Interviewer: The target is a PAS domain S-box-containing protein from Desulfovibrionaceae, with this sequence: MKIKELLENKAKPVIVADINGIITSINESFTREFGWTENELKGKPLTAIIPKPLRDAHQLGFSAYLSTGKASILGQHLDLEIAKSDGTVESAKHFIISEIVNEKHSFAATIEPRNKE

The starting minibinder is: SLADLLFEVADLAFKLYELLSQPEKIKENPDKFERLYDRLEELIDEFREELEEEEEELSEKEREFFKKQYKIMQRFKKRSKERYEKIISQ

Here is the predicted structure of the unmutated complex.
Amino acid sequence: MKIKELLENKAKPVIVADINGIITSINESFTREFGWTENELKGKPLTAIIPKPLRDAHQLGFSAYLSTGKASILGQHLDLEIAKSDGTVESAKHFIISEIVNEKHSFAATIEPRNKE
Amino acid sequence: SLADLLFEVADLAFKLYELLSQPEKIKENPDKFERLYDRLEELIDEFREELEEEEEELSEKEREFFKKQYKIMQRFKKRSKERYEKIISQ
């Protein structure tokens, strides 16, 4: 599955980051669900939307990926928390992929609110 | 290797955090959290031992990188246990 296809699928919230964990894109569904605008997030680190307690696991995951080229969470569904623009925290189903285009790594997640499941 | 152990610790950290995001499921089956937590402790100890054994063979940047990961592992372990204990005490 390619990141471009995820961004074009407006039914699900999507966020994209580079290998340094810097946010490069979100789609309209992400803004609608979590309140962040692309202008607010683009160029910011992923920690802007990651609750403080999750940040340690996230940092370890990035470090492991840099060291091995592998991340066990890629291609899996995880129930993780996300910080919304209003300061509240919501549990959501994350599905995370990576893609290499022109030797550059990008990461994307679809993030679906858990409350209706 | 240190890199492989880091990968295993990171994987387990995500699984533990996912459980901690679902307090009702922890209360229904605390043994699942405790088994994963015990495995986390084992992996972190293995990482520390490997880091000590390889310390002089690593470059300065590699040593600093892996020592930083070890500190993050210890912080995650402590905070995870504290959050778990708060959940089960309520």

Designer: All structures and outcomes here are a model's predictions, plausible but unconfirmed by measurement.

Interviewer: What do Phe7Tyr and Ala13Gly do in the binder's first helix?

Designer: Computed binding stays about level, so the starting design remains the incumbent, our best so far. Tyr7 keeps the old ring's contacts with target Lys70 and Ala71 but leaves Ser72. Gly13, lacking a methyl group, only grazes target Ala57, which binder Tyr17 now meets, perhaps in compensation.

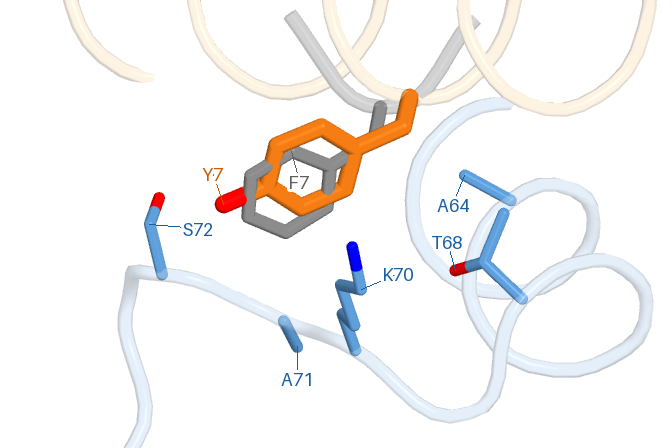
Phe7Tyr beside target Lys70, Ala71 and Ser72, with the old side chain gray, the new one orange and target residues blue. Each close-up shows one of several predicted models, with close polar atoms joined by dashes; the discussion ignores those that don't recur across predictions.

Interviewer: And Leu6Gln, in the same helix?

Designer: It makes little difference to computed binding. Leucine rests against target Ser63 and Ala64, while glutamine keeps Ala64 and hydrogen-bonds to target Ser67. The polar contact may offset the lost packing.

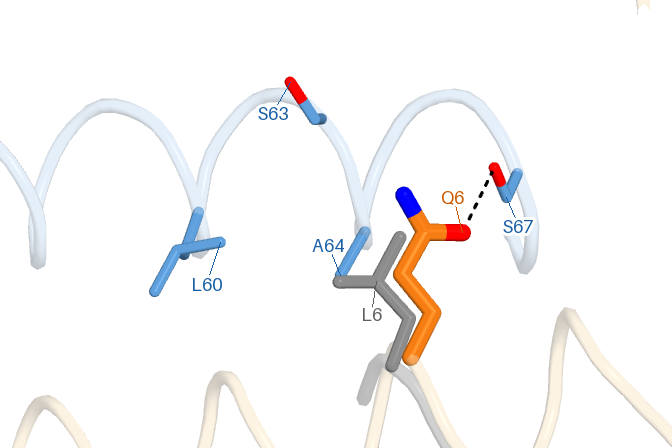
Leu6Gln near target Ser63, Ala64 and Ser67.

Interviewer: What about Gln69Lys, in the binder's fourth helix?

Designer: Computed binding holds steady. Both long side chains can donate a hydrogen bond, and both lie against target Ser63 and bond to it.

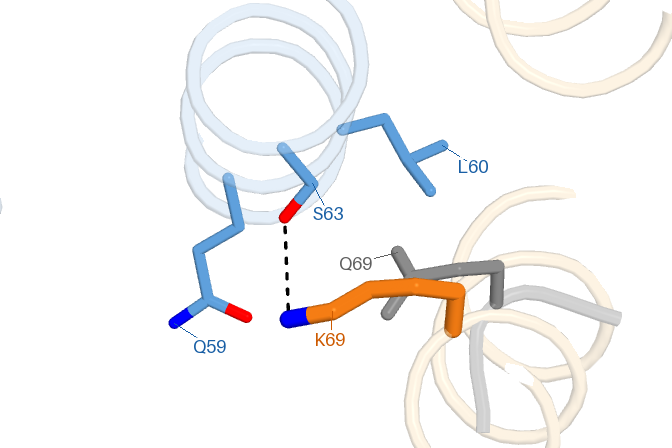
Gln69Lys with target Gln59, Leu60 and Ser63.

Interviewer: How does Arg75Phe fare, further along that helix?

Designer: Computed binding is essentially unchanged. Phenylalanine cannot keep arginine's salt bridge to target Asp56 and hardly reaches that residue. Elsewhere, binder Ser21 gains contacts with target Leu80, Glu81 and Ser91, which may balance the loss.

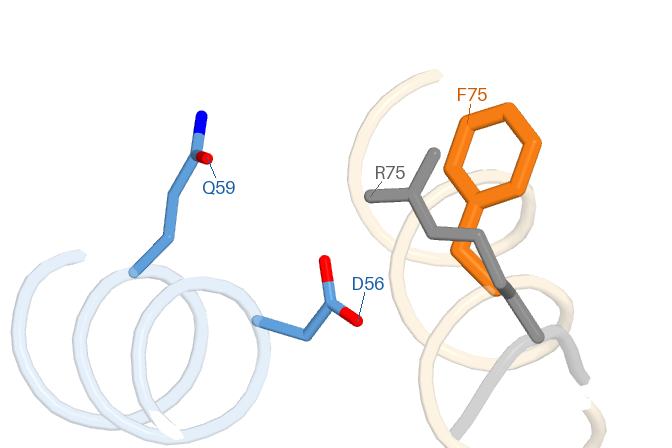
Arg75Phe beside target Asp56 and Gln59.

Interviewer: The next candidate pairs Glu24Ala, in the second helix, with Met73Gln, in the fourth.

Designer: It roughly matches the incumbent in computed binding. Binder position 24 has no lasting target contact either way, and glutamine, similar in length to methionine, still leans on target Leu60.

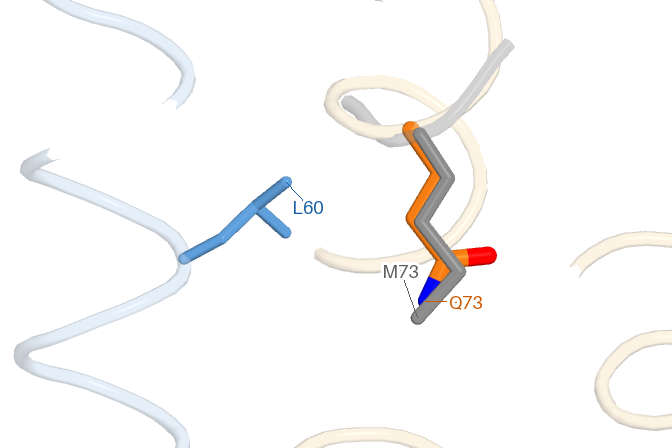
Met73Gln next to target Leu60.

Interviewer: What happens with Arg75Lys and Arg79Asn, both in the fourth helix?

Designer: Computed binding hardly moves. Both arginines form salt bridges with target Asp56. Lys75 preserves its bridge, while the shorter, neutral Asn79 nearly loses touch, suggesting that the bridge from position 79 is dispensable.

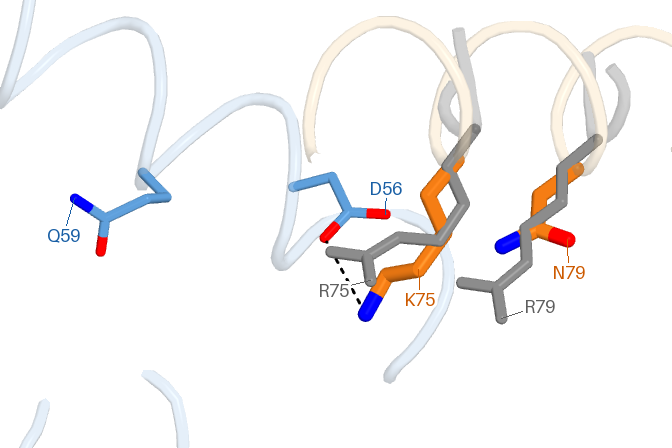
Arg75Lys and Arg79Asn with target Asp56 and Gln59.

Interviewer: And Tyr17Leu, in the first helix, with Glu24Asp?

Designer: There is no real shift in computed binding. Tyrosine covers target Pro53, Leu54 and Leu80 and hydrogen-bonds to Glu81. The smaller leucine meets only target Leu54 and Ala57, and binder Asp24 makes no steady contact. The contacts don't explain why the losses are tolerated.

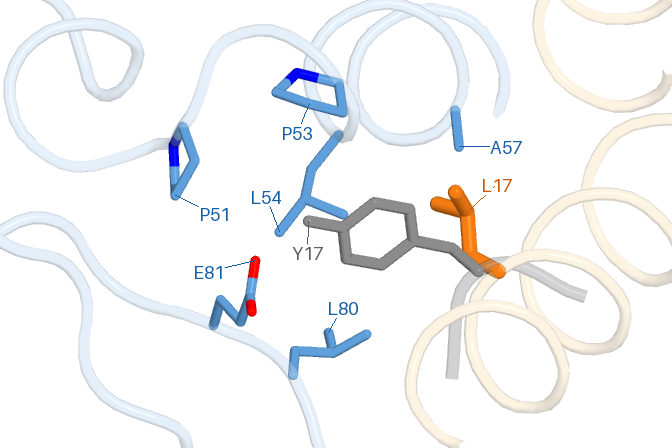
Tyr17Leu among target Pro53, Leu54, Ala57, Leu80 and Glu81.

Interviewer: What comes of Glu24Trp with Gln69Leu?

Designer: Computed binding stays about the same. Even tryptophan finds no stable partner on the target from position 24. Leu69 still touches target Ser63 but cannot hydrogen-bond with its side chain, so that bond seems optional.

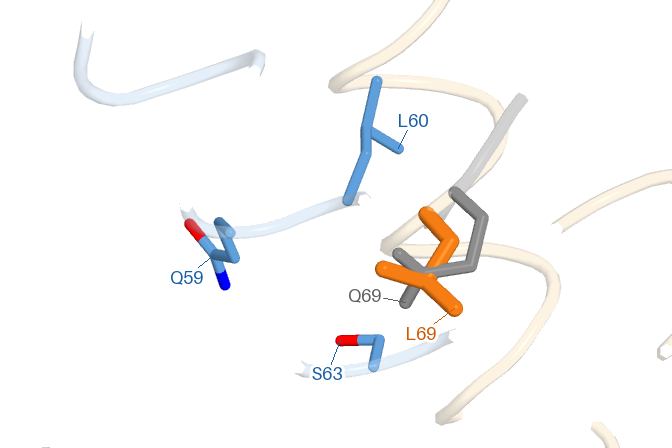
Gln69Leu near target Gln59, Leu60 and Ser63.

Interviewer: How about Phe7Leu with Ala13Val?

Designer: This candidate leaves computed binding level. Leu7 keeps target Lys70 and trades Ala71 and Ser72 for Thr68. The bulkier Val13 reaches target Leu60 as well as Ala57, but binder Phe14 loses target Leu54 and His58, so gains and losses may cancel.

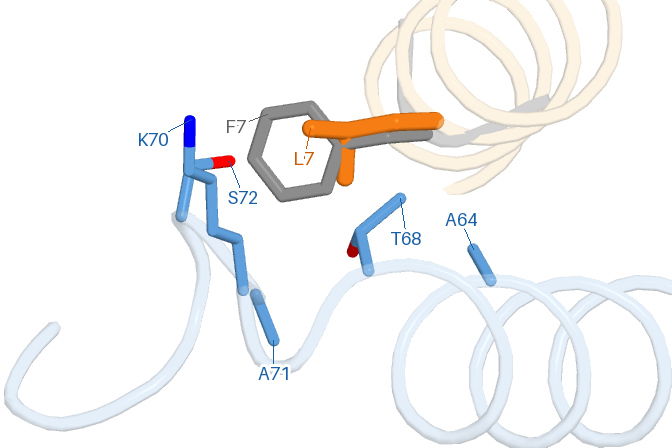
Phe7Leu with target Thr68, Lys70, Ala71 and Ser72.

Interviewer: What about Phe14Pro in the first helix and Ile72Arg in the fourth?

Designer: Together they leave computed binding much as it is. Phenylalanine spans target Leu54, Ala57, His58 and Ile73, whereas proline, which also tends to strain helices, only skims the surface. Arg72 keeps isoleucine's contacts with target Asp56, Gln59 and Leu60 and adds a hydrogen bond to Ser63. One effect could be masking the other.

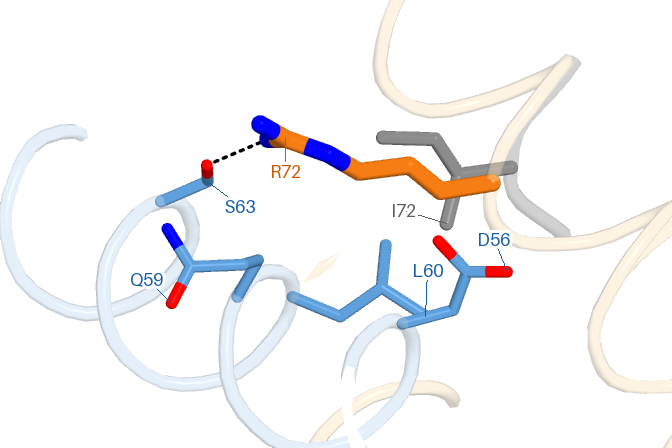
Ile72Arg beside target Asp56, Gln59, Leu60 and Ser63.

Interviewer: And Gln22Met, in the loop after the first helix?

Designer: Computed binding is flat. Methionine settles against target Asp79, which glutamine only brushes, but a nonpolar chain probably gains little from an acidic partner.

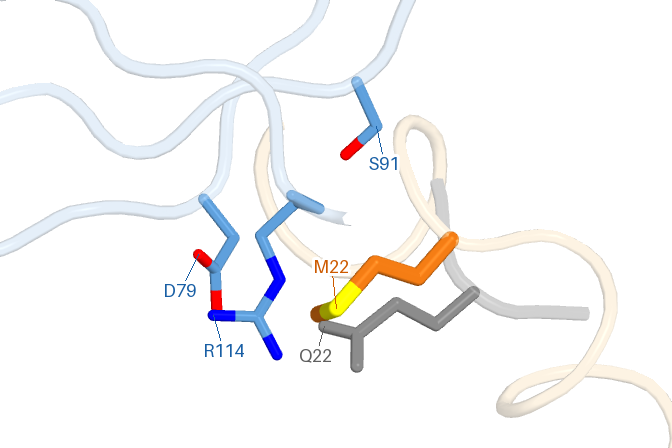
Gln22Met near target Asp79, Ser91 and Arg114.

Interviewer: What do Phe14Val and Glu18Ile do in the first helix?

Designer: Computed binding barely changes, and the starting design is still the incumbent. Val14 exchanges the ring's broad coverage for target Leu78. Ile18 loses glutamate's hydrogen bond to the backbone of target Asp79, but also removes a negative charge near that acid, which may compensate.

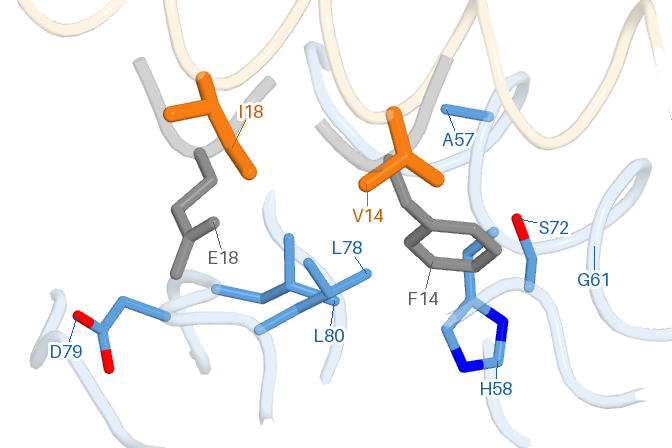
Phe14Val and Glu18Ile with target Ala57, His58, Leu78 and Asp79.

Interviewer: How does Leu6Phe with Arg79Ser fare?

Designer: Computed binding goes up, and this candidate becomes the incumbent. Phe6 lays a larger nonpolar surface on the same target residues, Ser63 and Ala64. Ser79 gives up the salt bridge to target Asp56, and its short side chain hydrogen-bonds to the backbone of target Pro53.

Elsewhere, binder Tyr17, Glu18 and Leu20 gain contacts with target Ala57, Leu80 and Leu54 respectively, while binder Phe7 leaves target Ala71 and Ser72. The binder may be seating itself differently, though neither substitution can be credited alone.

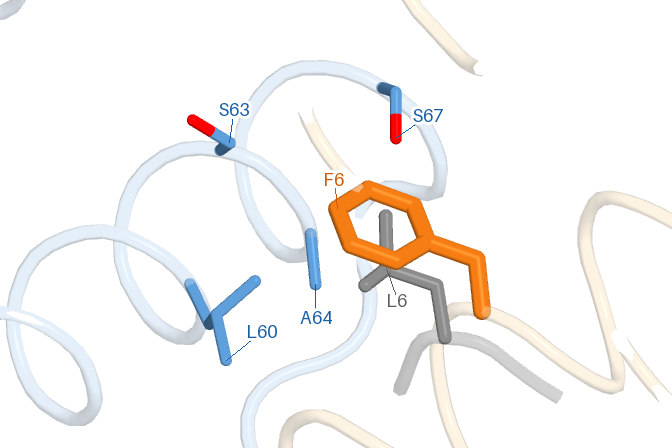
Leu6Phe beside target Leu60, Ser63, Ala64 and Ser67.

Interviewer: With both carried forward, what does Phe65Lys do in the fourth helix?

Designer: It sends computed binding down, so Phe65 stays. The ring lies against target Ser63 and Ser67, while lysine scarcely reaches Ser67. A flexible, charged chain appears to be a poor replacement for a flat ring over these small residues.

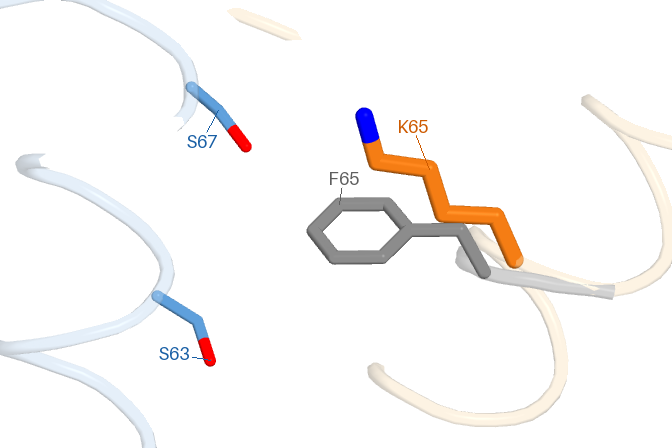
Phe65Lys with target Ser63 and Ser67.

Interviewer: And Arg75Lys with Ser79Phe?

Designer: Computed binding goes down sharply, and neither is kept. Lys75 retains the salt bridge to target Asp56. Phe79 presses on target Pro53 without serine's hydrogen bond, and binder Ala13 and Leu20 lose target Ala57 and Leu54. Since lysine is tolerated in an earlier pairing, suspicion falls on the rigid ring, which may wedge the surfaces apart where a flexible arginine can bend away.

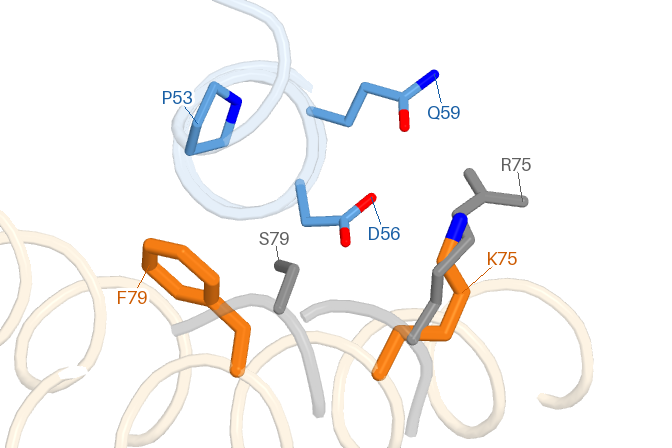
Arg75Lys and Ser79Phe near target Pro53, Asp56 and Gln59.

Interviewer: What follows from Phe14Thr with Glu18His?

Designer: Computed binding goes down, so the incumbent stands. Phe14 here covers target Ala57, His58 and Ile73, and threonine keeps only Ile73. His18 preserves the bond to the backbone of target Asp79 and removes the like charge, but loses target Leu80. Thinner packing may be responsible, although the earlier pairings with proline or valine at position 14 shed packing without a net cost.

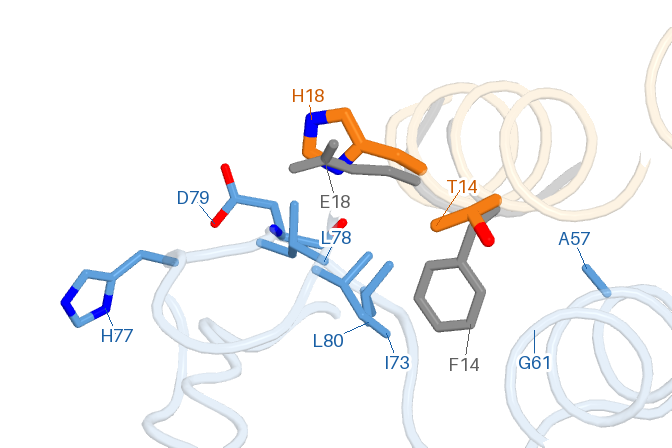
Phe14Thr and Glu18His among target Ala57, Ile73, Leu78, Asp79 and Leu80.

Interviewer: What about Tyr17Arg?

Designer: With this substitution alone, computed binding goes up, and Arg17 joins the incumbent. It keeps tyrosine's contacts with target Leu54, Ala57 and Leu80 and extends to Ile50, though binder Phe14 loses target His58. No salt bridge appears, so the benefit plausibly comes from a long chain reaching across this nonpolar patch.

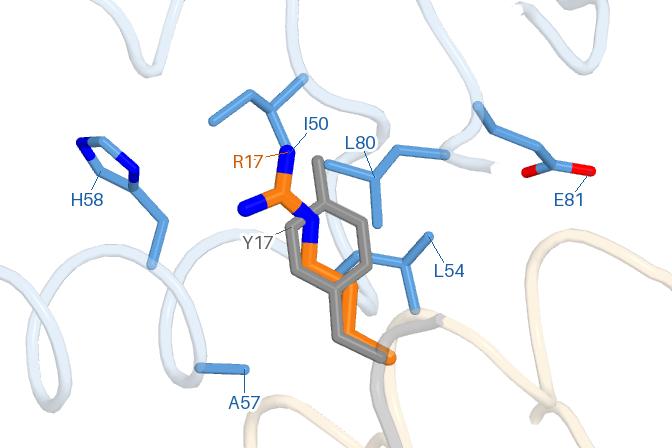
Tyr17Arg with target Ile50, Leu54, Ala57 and Leu80.

Interviewer: And Ile72Arg with Arg83Tyr, both in the fourth helix?

Designer: Computed binding goes up again, and both are carried forward. Arg72 keeps target Asp56 and Leu60, adds Gln59 and hydrogen-bonds to Ser63. Tyr83 replaces a salt bridge to target Glu81 with a hydrogen bond, while its ring lies on target Pro53, Leu54 and Glu81. Binder Asp11 and Glu18 lose their hydrogen bonds to the target, and Glu18 no longer crowds the charge of target Asp79.

Both new side chains combine packing with a polar tip, which may suit these mixed surfaces. Ile72Arg's earlier appearance is also in a pair, so the credit cannot be divided.

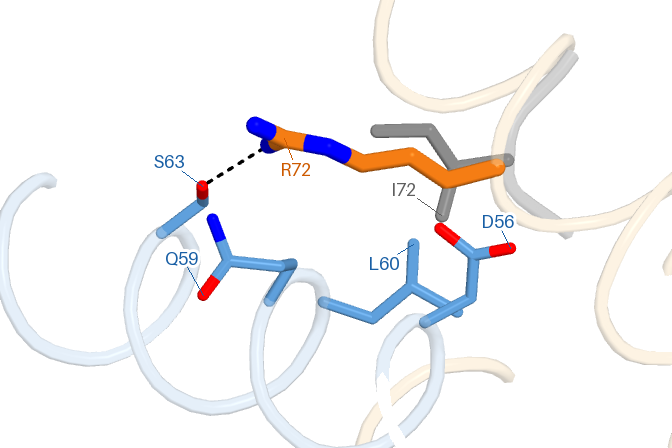
Ile72Arg among target Asp56, Gln59, Leu60 and Ser63.

Interviewer: How do Phe7Leu and Ser21Asn fare in the first helix?

Designer: Computed binding goes down steeply, and both are dropped. Leu7 keeps the ring's current partners, target Ala64 and Thr68, and adds Lys70. Ser21 nestles against target Leu80 and Glu81, bonding to the backbone of Glu81 and, through its own backbone, to target Ser91. The larger Asn21 keeps only the packing on Glu81, and binder Glu18, Arg72 and Ser79 also lose some packing. With Leu7 tolerated in an earlier pair, asparagine is the likelier cause.

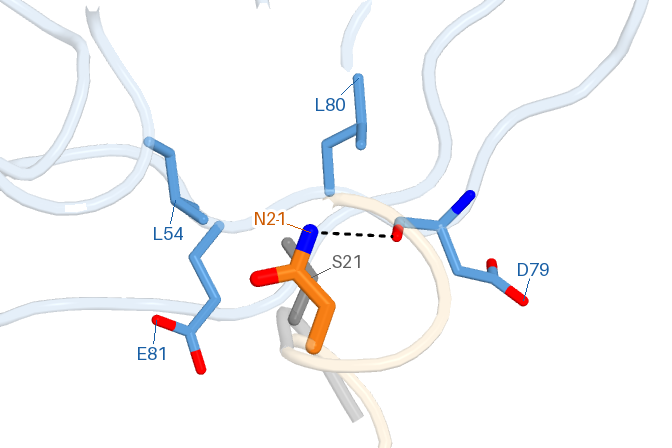
Ser21Asn beside target Leu54, Asp79, Leu80 and Glu81.

Interviewer: Which design is best overall?

Designer: The incumbent carrying Leu6Phe, Tyr17Arg, Ile72Arg, Arg79Ser and Arg83Tyr, whose computed binding is far above the start's and whose interface is predicted with confidence. Its sequence is: SLADLFFEVADLAFKLRELLSQPEKIKENPDKFERLYDRLEELIDEFREELEEEEEELSEKEREFFKKQYKRMQRFKKSSKEYYEKIISQ

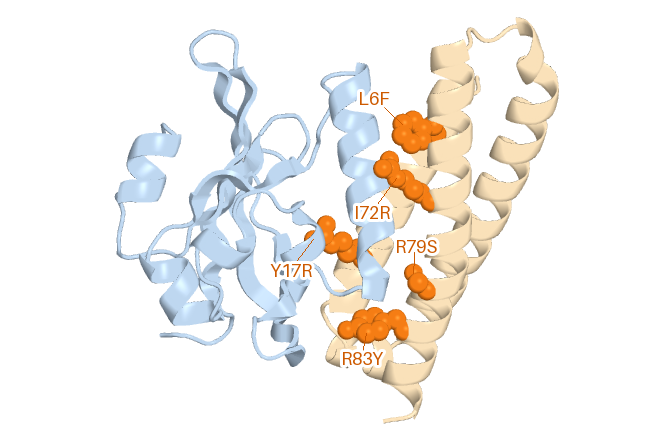
The final complex, with the target pale blue, the binder pale orange and side chains that differ from the start as orange spheres.

Interviewer: So what does this target want from a binder?

Designer: The predictions favor an interface carried by the binder's first and fourth helices. They favor aromatic rings at binder positions 6 and 65 around target Ser63, and a long arginine at 17 across target Ile50, Leu54, Ala57 and Leu80. Binder Phe14 covers target Ile73, Leu78 and Leu80, though the evidence that it must be large is mixed.

Small hydrogen-bonding serines are favored at binder positions 21 and 79, close to the target backbone. Binder Arg72 and Tyr83 pair packing with hydrogen bonds to target Ser63 and Glu81. Of the retained substitutions, only Tyr17Arg has support on its own.

The predictions argue against lysine at binder position 65 and, from paired substitutions, against phenylalanine at 79, asparagine at 21, and threonine at 14 with histidine at 18. Positions 22, 24, 69, 73 and 75 tolerate the replacements tried in the starting design. Overall, close packing and hydrogen bonds to the target backbone appear to count for more in predicted binding than salt bridges do.